# Tuning an antibody Fv against a cold-shock domain

The starting design is an antibody Fv that sits against a CSD (cold-shock domain) containing protein, with VH mainly on the target's strands and VL mainly on its loops. All structures and binding outcomes here are computed, and none comes from an experiment.

Target sequence: MSTGKVKFFNQTKGFGFIIEDESNTEYFVHSTGLIDNIDEGDSVEFELVEGRKGMIAGEVKKVS

Starting design: VH: QVQLVESGGGVVQPGRSLRLSCAASGFTFSKYAMHWVRQAPGKGLEWVAVILARKGKKYSVDSVKGRFTISRDNSKNTLFLQMNSLRAEDTAVYYCAKDTDSYYPQVGMDVWGQGTTVTVSS VL: QSVLTQPPSVSAAPGQKVTISCSGSSSNLRYRAVSWYQQLPGTAPKLLIYDNDERPSGIPDRFSGSKSGTSTTLGITGLQTGDEADYYCGTSKNGTRNYVFGGGTKLTVL

Structure prediction before any mutation:
């Protein structure tokens, strides 16, 4: 389980990026990886899952 | 050719249990999320449950939580639905369905079985 | 939880165009991938559109999907009598991985 902040989420195209807190690594997130709807600046927890081009964010939830 | 075949339906009394099976072939079963979807006579589609490929995470519609358990056996290419404490409102055709994409779950269900019928009545 | 609303029925003549709408009770659809399914009488559902506007192999291009803001539609052109069916939209819900279908739309081809 990882934590981070949403860099952006493009609703029209159905994807965005999350910056992981510890590493500052950017991870792609597709709309199908969302548990909660997200927007720029939201704090999230997520899992790293295998995508087509490497690890991506999945099971994304907002944190309070 | 991708194929899903459901079995295990039947007529049972309220409060009893049934276990549905869905035999999968023609694709790498372990890489795809799998769903159960039901349709009561003359009604629309109702999503029941999903089991994801990764870590076997499971989600289900509230009306079946605590009663139904989705599971899979990847070594036998088989999806299951254990249905306990059956009620009359569970009467439906039950379909298994395969997710379209192995990386992006729930973008769509591209292959469906023919369904198996569960009837719960006194 | 979100409920997907579809008109109960639509109709049009052979050769014409029809659209079927799908809307949520909130702006949830803006964030989520939408799929569309066709169910011919007595058969299992068939995927027509996934990821808002993608067609699986074998689906003719007279079937199209679109999503703009909170509005999502299935378009069918060149209607044929064989298109007479029930049509469902589907998407995931906010706050869970649960999937939901719309109530369905019966298409009649006159």
């Amino acid at each position: 389980m990882s934590t981070g902040k949403v860099k952006f989420f493009n609703q029209t195209k159905g994807f965005g990026f999350i910056i992981e807190d510890e590493s500052n690594t950017e991870y792609f997130v597709h709309s199908t990886g969302l548990i909660d709807n997200i927007d720029e600046g939201d704090s999230v927890e997520f899992e790293l899952v295998e995508g087509r081009k490497g690890m991506i964010a999945g099971e994304v939830k907002k944190v309070s | 050719q991708v194929q899903l075949v459901e079995s295990g339906g039947g007529v049972v009394q309220p409060g009893r249990s049934l276990r549905l099976s869905c035999a999968a072939s023609g694709f790498t079963f372990s890489k795809y999320a799998m769903h159960w979807v039901r349709q009561a006579p003359g009604k629309g589609l109702e999503w029941v449950a999903v089991i994801l490929a990764r870590k076997g995470k499971k989600y289900s519609v509230d009306s079946v939580k605590g009663r139904f358990t989705i599971s899979r056996d990847n070594s036998k290419n088989t999806l299951f639905l254990q249905m306990n404490s059956l009620r009359a409102e569970d009467t439906a055709v039950y379909y298994c369905a395969k997710d379209t994409d192995s990386y992006y779950p729930q973008v769509g269900m591209d292959v469906w079985g023919q369904g198996t019928t569960v009837t719960v009545s006194s | 939880q979100s409920v997907l609303t579809q008109p109960p029925s639509v109709s049009a003549a052979p050769g014409q165009k029809v659209t079927i709408s799908c809307s949520g009770s909130s702006s949830n659809l803006r964030y989520r991938a939408v799929s569309w399914y066709q169910q011919l009488p007595g058969t299992a559902p068939k995927l027509l559109i996934y990821d808002n506007d993608e067609r699986p192999s074998g689906i003719p291009d007279r079937f199209s999907g679109s999503k703009s803001g909170t509005s999502t539609t299935l378009g069918i052109t060149g209607l044929q009598t064989g298109d007479e069916a029930d049509y469902y939209c589907g998407t995931s819900k906010n706050g869970t991985r649960n999937y939901v279908f719309g109530g369905g739309t019966k298409l009649t081809v006159l």

Numbering runs sequentially along each chain. Binder residues carry VH or VL, and unprefixed residues belong to the target.

CDR-H2 faces the acidic E47 and E59, while CDR-H3 covers F28, H30 and the stretch from E50 to R52. CDR-L1 and CDR-L3 converge on the loop from L34 to D39, often bonding to its backbone.

## Round 1: VL Y31F and VL R32K

VL Y31F with VL R32K is predicted to bind far worse than the start, which remains the incumbent. VL Y31 hydrogen-bonds to Q11 and D39, and VL R32 to N37 and the backbone of L34 and I35. The variant cannot be placed reliably, but losing the hydroxyl and the branched guanidinium group could disrupt this network.

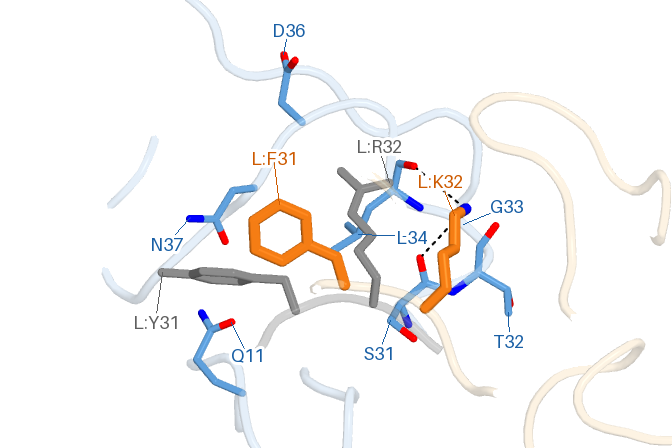
VL Y31F and VL R32K near Q11, L34 and N37, with old side chains gray, new ones orange and target residues blue. Each close-up shows one of several predicted models, with close polar atoms joined by dashes; the text goes by what most predictions agree on, which may be fewer bonds.

## Round 2: VH K57R and VL R32S

Pairing VH K57R with VL R32S makes binding much less likely, by the model. VH K57 forms salt bridges with E47 and E59. Arginine keeps that charge, whereas serine lacks the reach of VL R32, so suspicion falls on the serine, though no dependable pose confirms it.

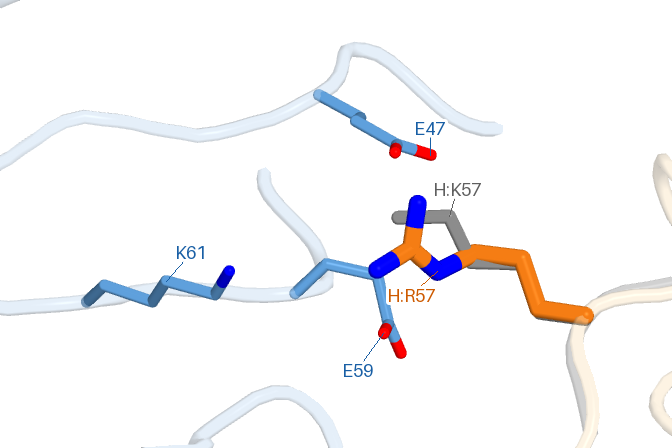
VH K57R near E47 and E59, with the variant laid onto the earlier pose.

## Round 3: VH Y59H and VL R32H

VH Y59H and VL R32H together are predicted to diminish binding sharply. VH Y59 donates a hydrogen bond to E59. Histidine is shorter than either residue it replaces and may fall short of their partners, but the new geometry is uncertain.

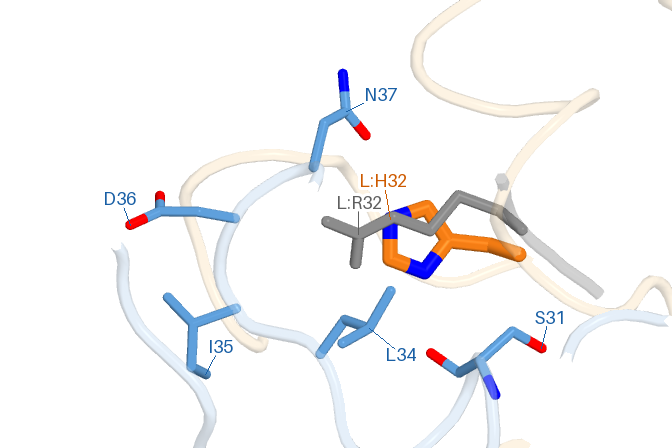
VL R32H beside L34, I35 and N37.

## Round 4: VL Y31H and VL N94L

With VL Y31H and VL N94L, the design is predicted to bind worse. VL Y31 rests against F9, and VL N94 bonds to the backbone of N37. Histidine offers a smaller ring, and leucine's side chain cannot hydrogen-bond. Either could matter, and the model settles on no clear arrangement.

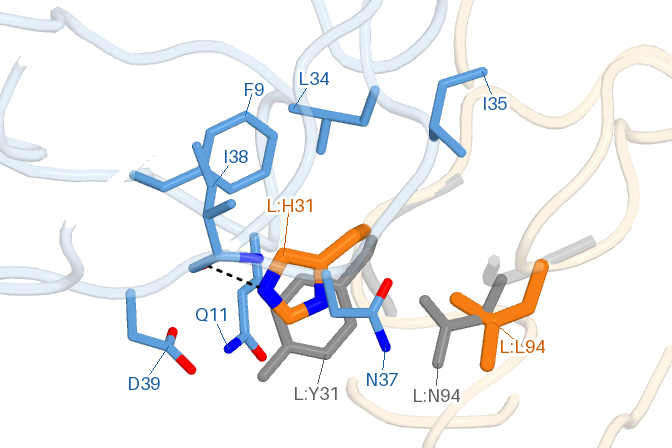
VL Y31H and VL N94L near F9, Q11, N37 and D39.

## Round 5: VH V107Q and VL G95L

The combination of VH V107Q and VL G95L is far less likely to bind, by the model. VH V107 lies against T32, while VL G95 bonds to I35 backbone to backbone. Such a close approach may leave little room for leucine, although the variant's placement is too uncertain to tell.

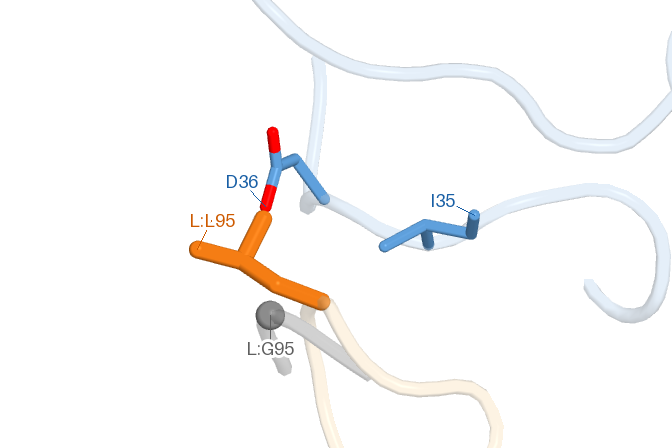
VL G95L beside I35 and D36, overlaid on the earlier pose.

## Round 6: VH R54Y and VL K93E

VH R54Y plus VL K93E is predicted to boost binding, and both mutations enter the incumbent. The arginine touched V49 and bonded to the E50 backbone. Tyrosine instead bonds to E47 and lies across E47, V49 and E59, while VH Y104 loses contact with I56. VL residue 93 only grazes I35 in either form. The ring's broader packing is a plausible cause, but neither mutation is tested alone.

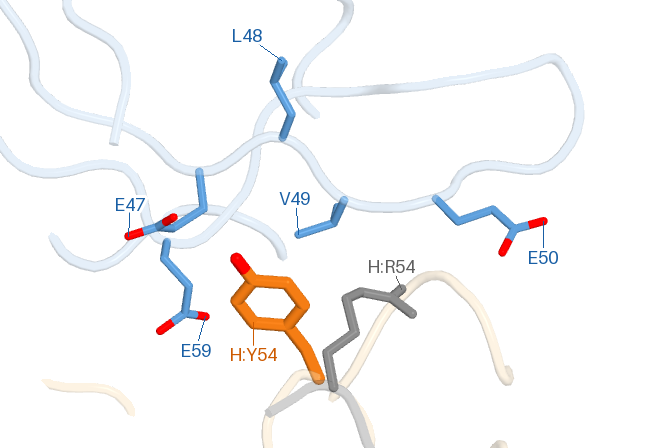
VH R54Y among E47, V49, E50 and E59.

## Round 7: VH T100I and VL N94G

Adding VH T100I and VL N94G gives a design predicted to bind better, which becomes the incumbent. VH residue 100 has no lasting target contact before or after. Glycine gives up the bond to the N37 backbone, VH Y104 leaves F28, and VH V107 loosens from T32. These contacts do not explain the gain, which may come from loop shape.

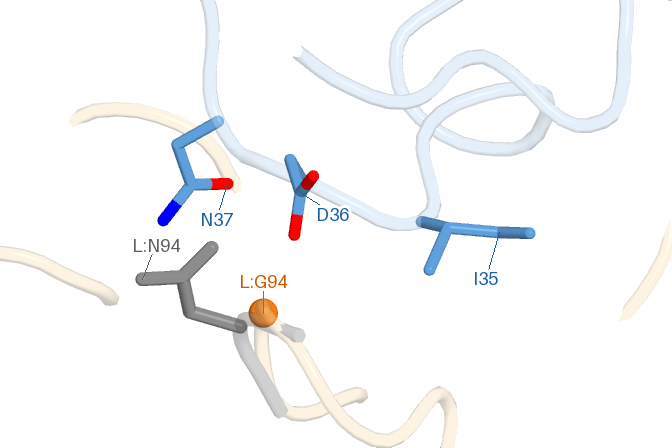
VL N94G next to I35, D36 and N37.

## Round 8: VH V107Q and VL R32F

VH V107Q with VL R32F is predicted to bind much worse than the incumbent. Glutamine sits more closely against T32 than valine did. Phenylalanine still touches L34 but loses the arginine's hydrogen bonds, and the backbone of VL S27 releases N37. Packing alone seems insufficient on this loop.

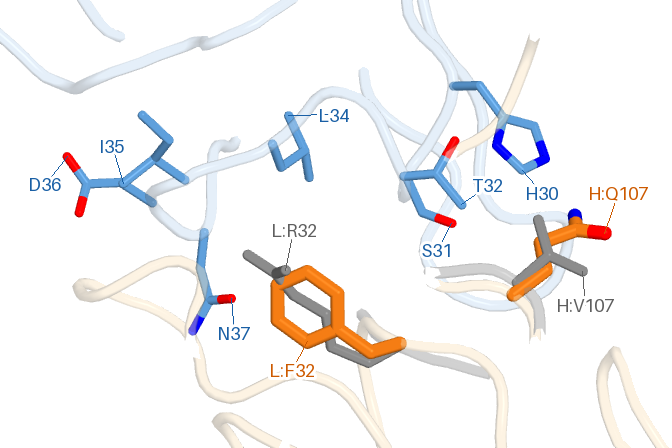
VL R32F and VH V107Q near T32, L34, I35 and N37.

## Round 9: VH Y104N

VH Y104N alone is predicted to diminish binding greatly. Tyrosine covers H30 and T32, whereas asparagine reaches only H30. Contacts appear elsewhere, including a bond from VL R30 to Q11, but apparently cannot replace the aromatic surface.

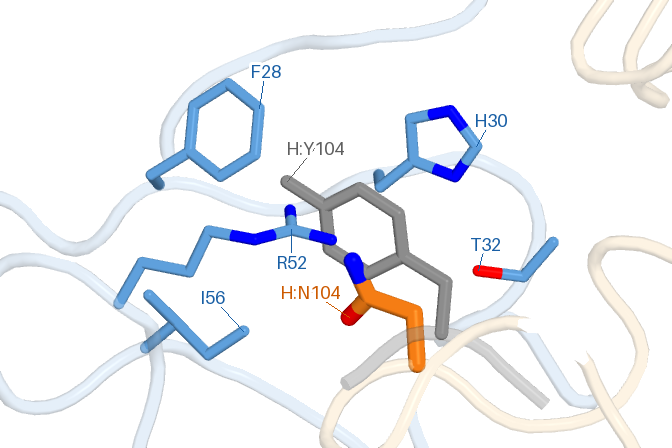
VH Y104N beside F28, H30 and T32.

## Round 10: VH Y59R and VH Y103D

By the model, VH Y59R and VH Y103D leave the Fv far less likely to bind. In the incumbent, VH Y59 bonds to E59 and VH Y103 lies along E50, G51 and R52. No trustworthy pose emerges. Arginine could in principle still pair with E59, while aspartate removes a flat surface and may repel E50.

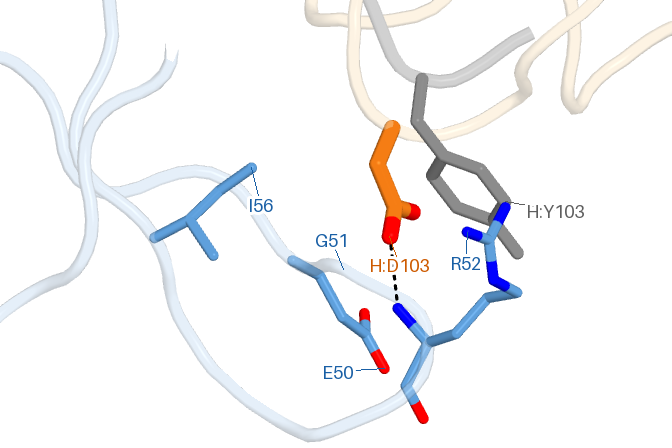
VH Y103D near E50, G51 and R52.

## Round 11: VL R32L and VL G94N

The variant carrying VL R32L and VL G94N is predicted to bind far worse. Leucine cannot supply arginine's bonds to the target loop, and asparagine undoes part of round 7. With the pose unresolved and the mutations paired, their effects cannot be separated.

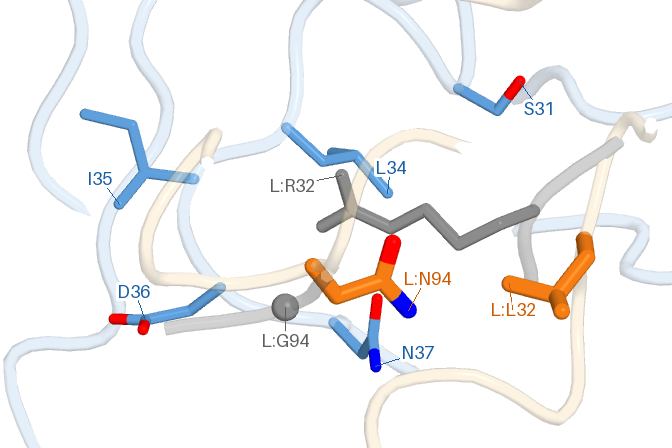
VL R32L and VL G94N near L34, I35 and N37, superimposed on the earlier pose.

## Round 12: VL N28H and VL Y31N

Together, VL N28H and VL Y31N are predicted to diminish binding steeply. Histidine loses the faint contact of VL N28 with N37. VL N31 still meets F9 and N37, bonds to Q11, and adds L34 and the I38 backbone, but it no longer engages D39.

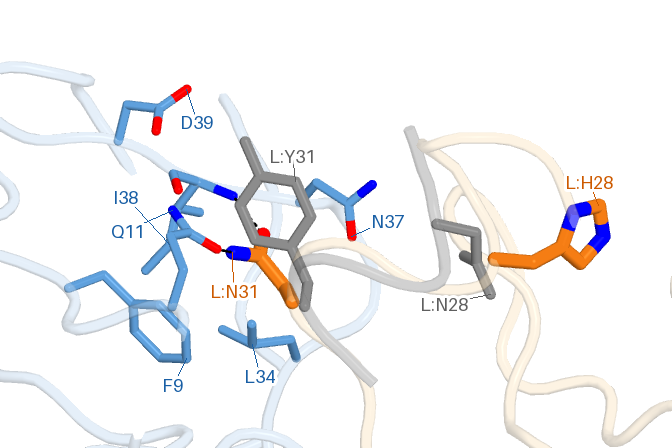
VL Y31N and VL N28H near F9, Q11, N37 and D39.

## Round 13: VL Y31N

On its own, VL Y31N also makes binding much less likely, by the model. Asparagine again trades D39 for the I38 backbone, and VL R30 forms a salt bridge with D39. This mutation is therefore enough for a large loss, suggesting that new polar contacts do not replace tyrosine's ring and reach.

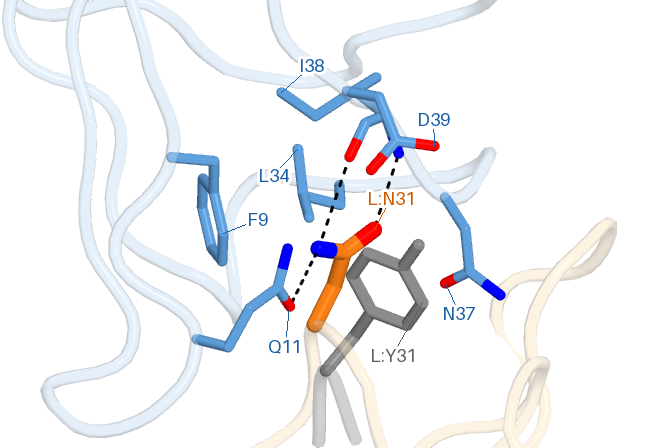
VL Y31N among F9, Q11, I38 and D39.

## Round 14: VL G95K

VL G95K is predicted to bind far worse. The backbone bond to I35 survives, but VH K57 loses its packing against E59, VH Y59 its bond to E59, and VL R32 its packing against L34. Contacts form at F28, S31 and T32 instead. A side chain here may shift the whole Fv, which would also fit round 5.

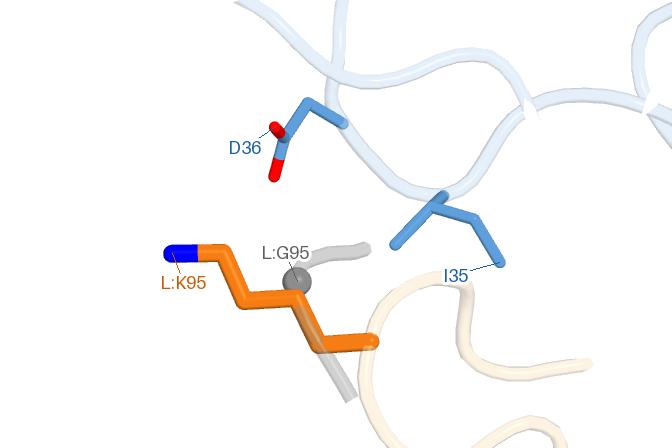
VL G95K beside I35 and D36.

## Round 15: VL Y99W

VL Y99W is predicted to boost binding and joins the incumbent. Neither ring makes sustained contact with the target, yet VL N28 gains a hydrogen bond to N37 and VL R97 settles against I35. The larger ring may act indirectly, by supporting the VL loops.

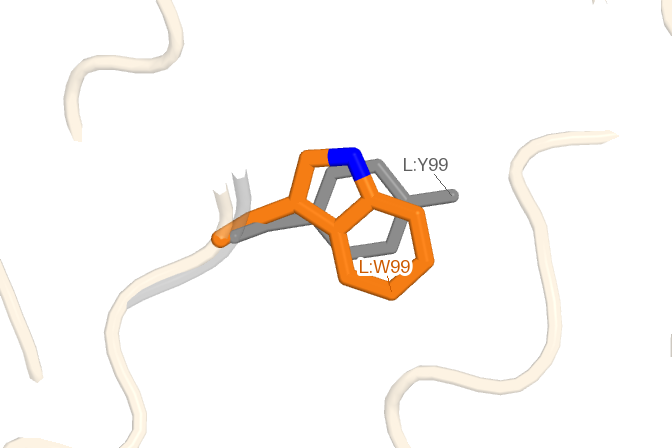
VL Y99W, with no target residue close enough to be drawn.

## The resulting design

The best design carries VH R54Y, VH T100I, VL K93E, VL N94G and VL Y99W. It is predicted to bind far better than the start, with a confidently modelled interface.

Final design: VH: QVQLVESGGGVVQPGRSLRLSCAASGFTFSKYAMHWVRQAPGKGLEWVAVILAYKGKKYSVDSVKGRFTISRDNSKNTLFLQMNSLRAEDTAVYYCAKDIDSYYPQVGMDVWGQGTTVTVSS VL: QSVLTQPPSVSAAPGQKVTISCSGSSSNLRYRAVSWYQQLPGTAPKLLIYDNDERPSGIPDRFSGSKSGTSTTLGITGLQTGDEADYYCGTSEGGTRNWVFGGGTKLTVL

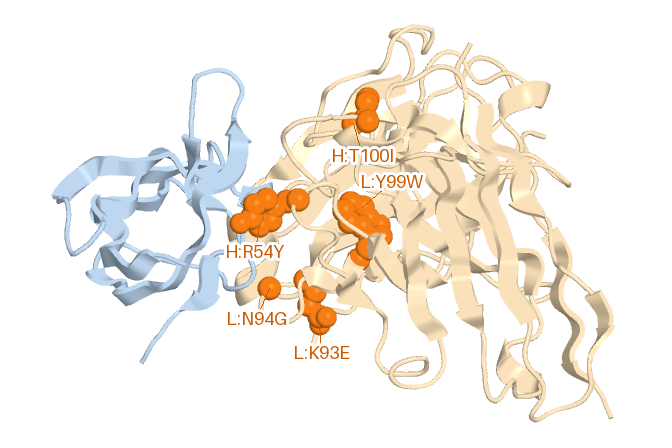
The final complex, with the target pale blue, the binder pale orange and side chains that differ from the start as orange spheres.

## What this target wants

On the target's loops, the predictions favor tyrosine at VL 31 to span F9, Q11 and D39, and glycine at VL 95 to approach the I35 backbone. They also point to arginine at VL 32 as a hydrogen-bond donor: every replacement fares far worse, though always alongside another mutation.

On the VH side, they favor tyrosine at VH 104 over H30 and T32 and, on evidence from paired mutations, tyrosines at VH 54, 59 and 103. Salt bridges from VH K57 to E47, VH D101 to R52 and VL R97 to E59 complete the modelled interface, though none is tested alone. Tryptophan at VL 99 appears to help indirectly, as does the pairing of VH I100 with VL G94.

The changes to avoid, by these predictions, are shrinking the contact tyrosines, replacing VL R32 and adding bulk at VL 95, even when new contacts appear elsewhere.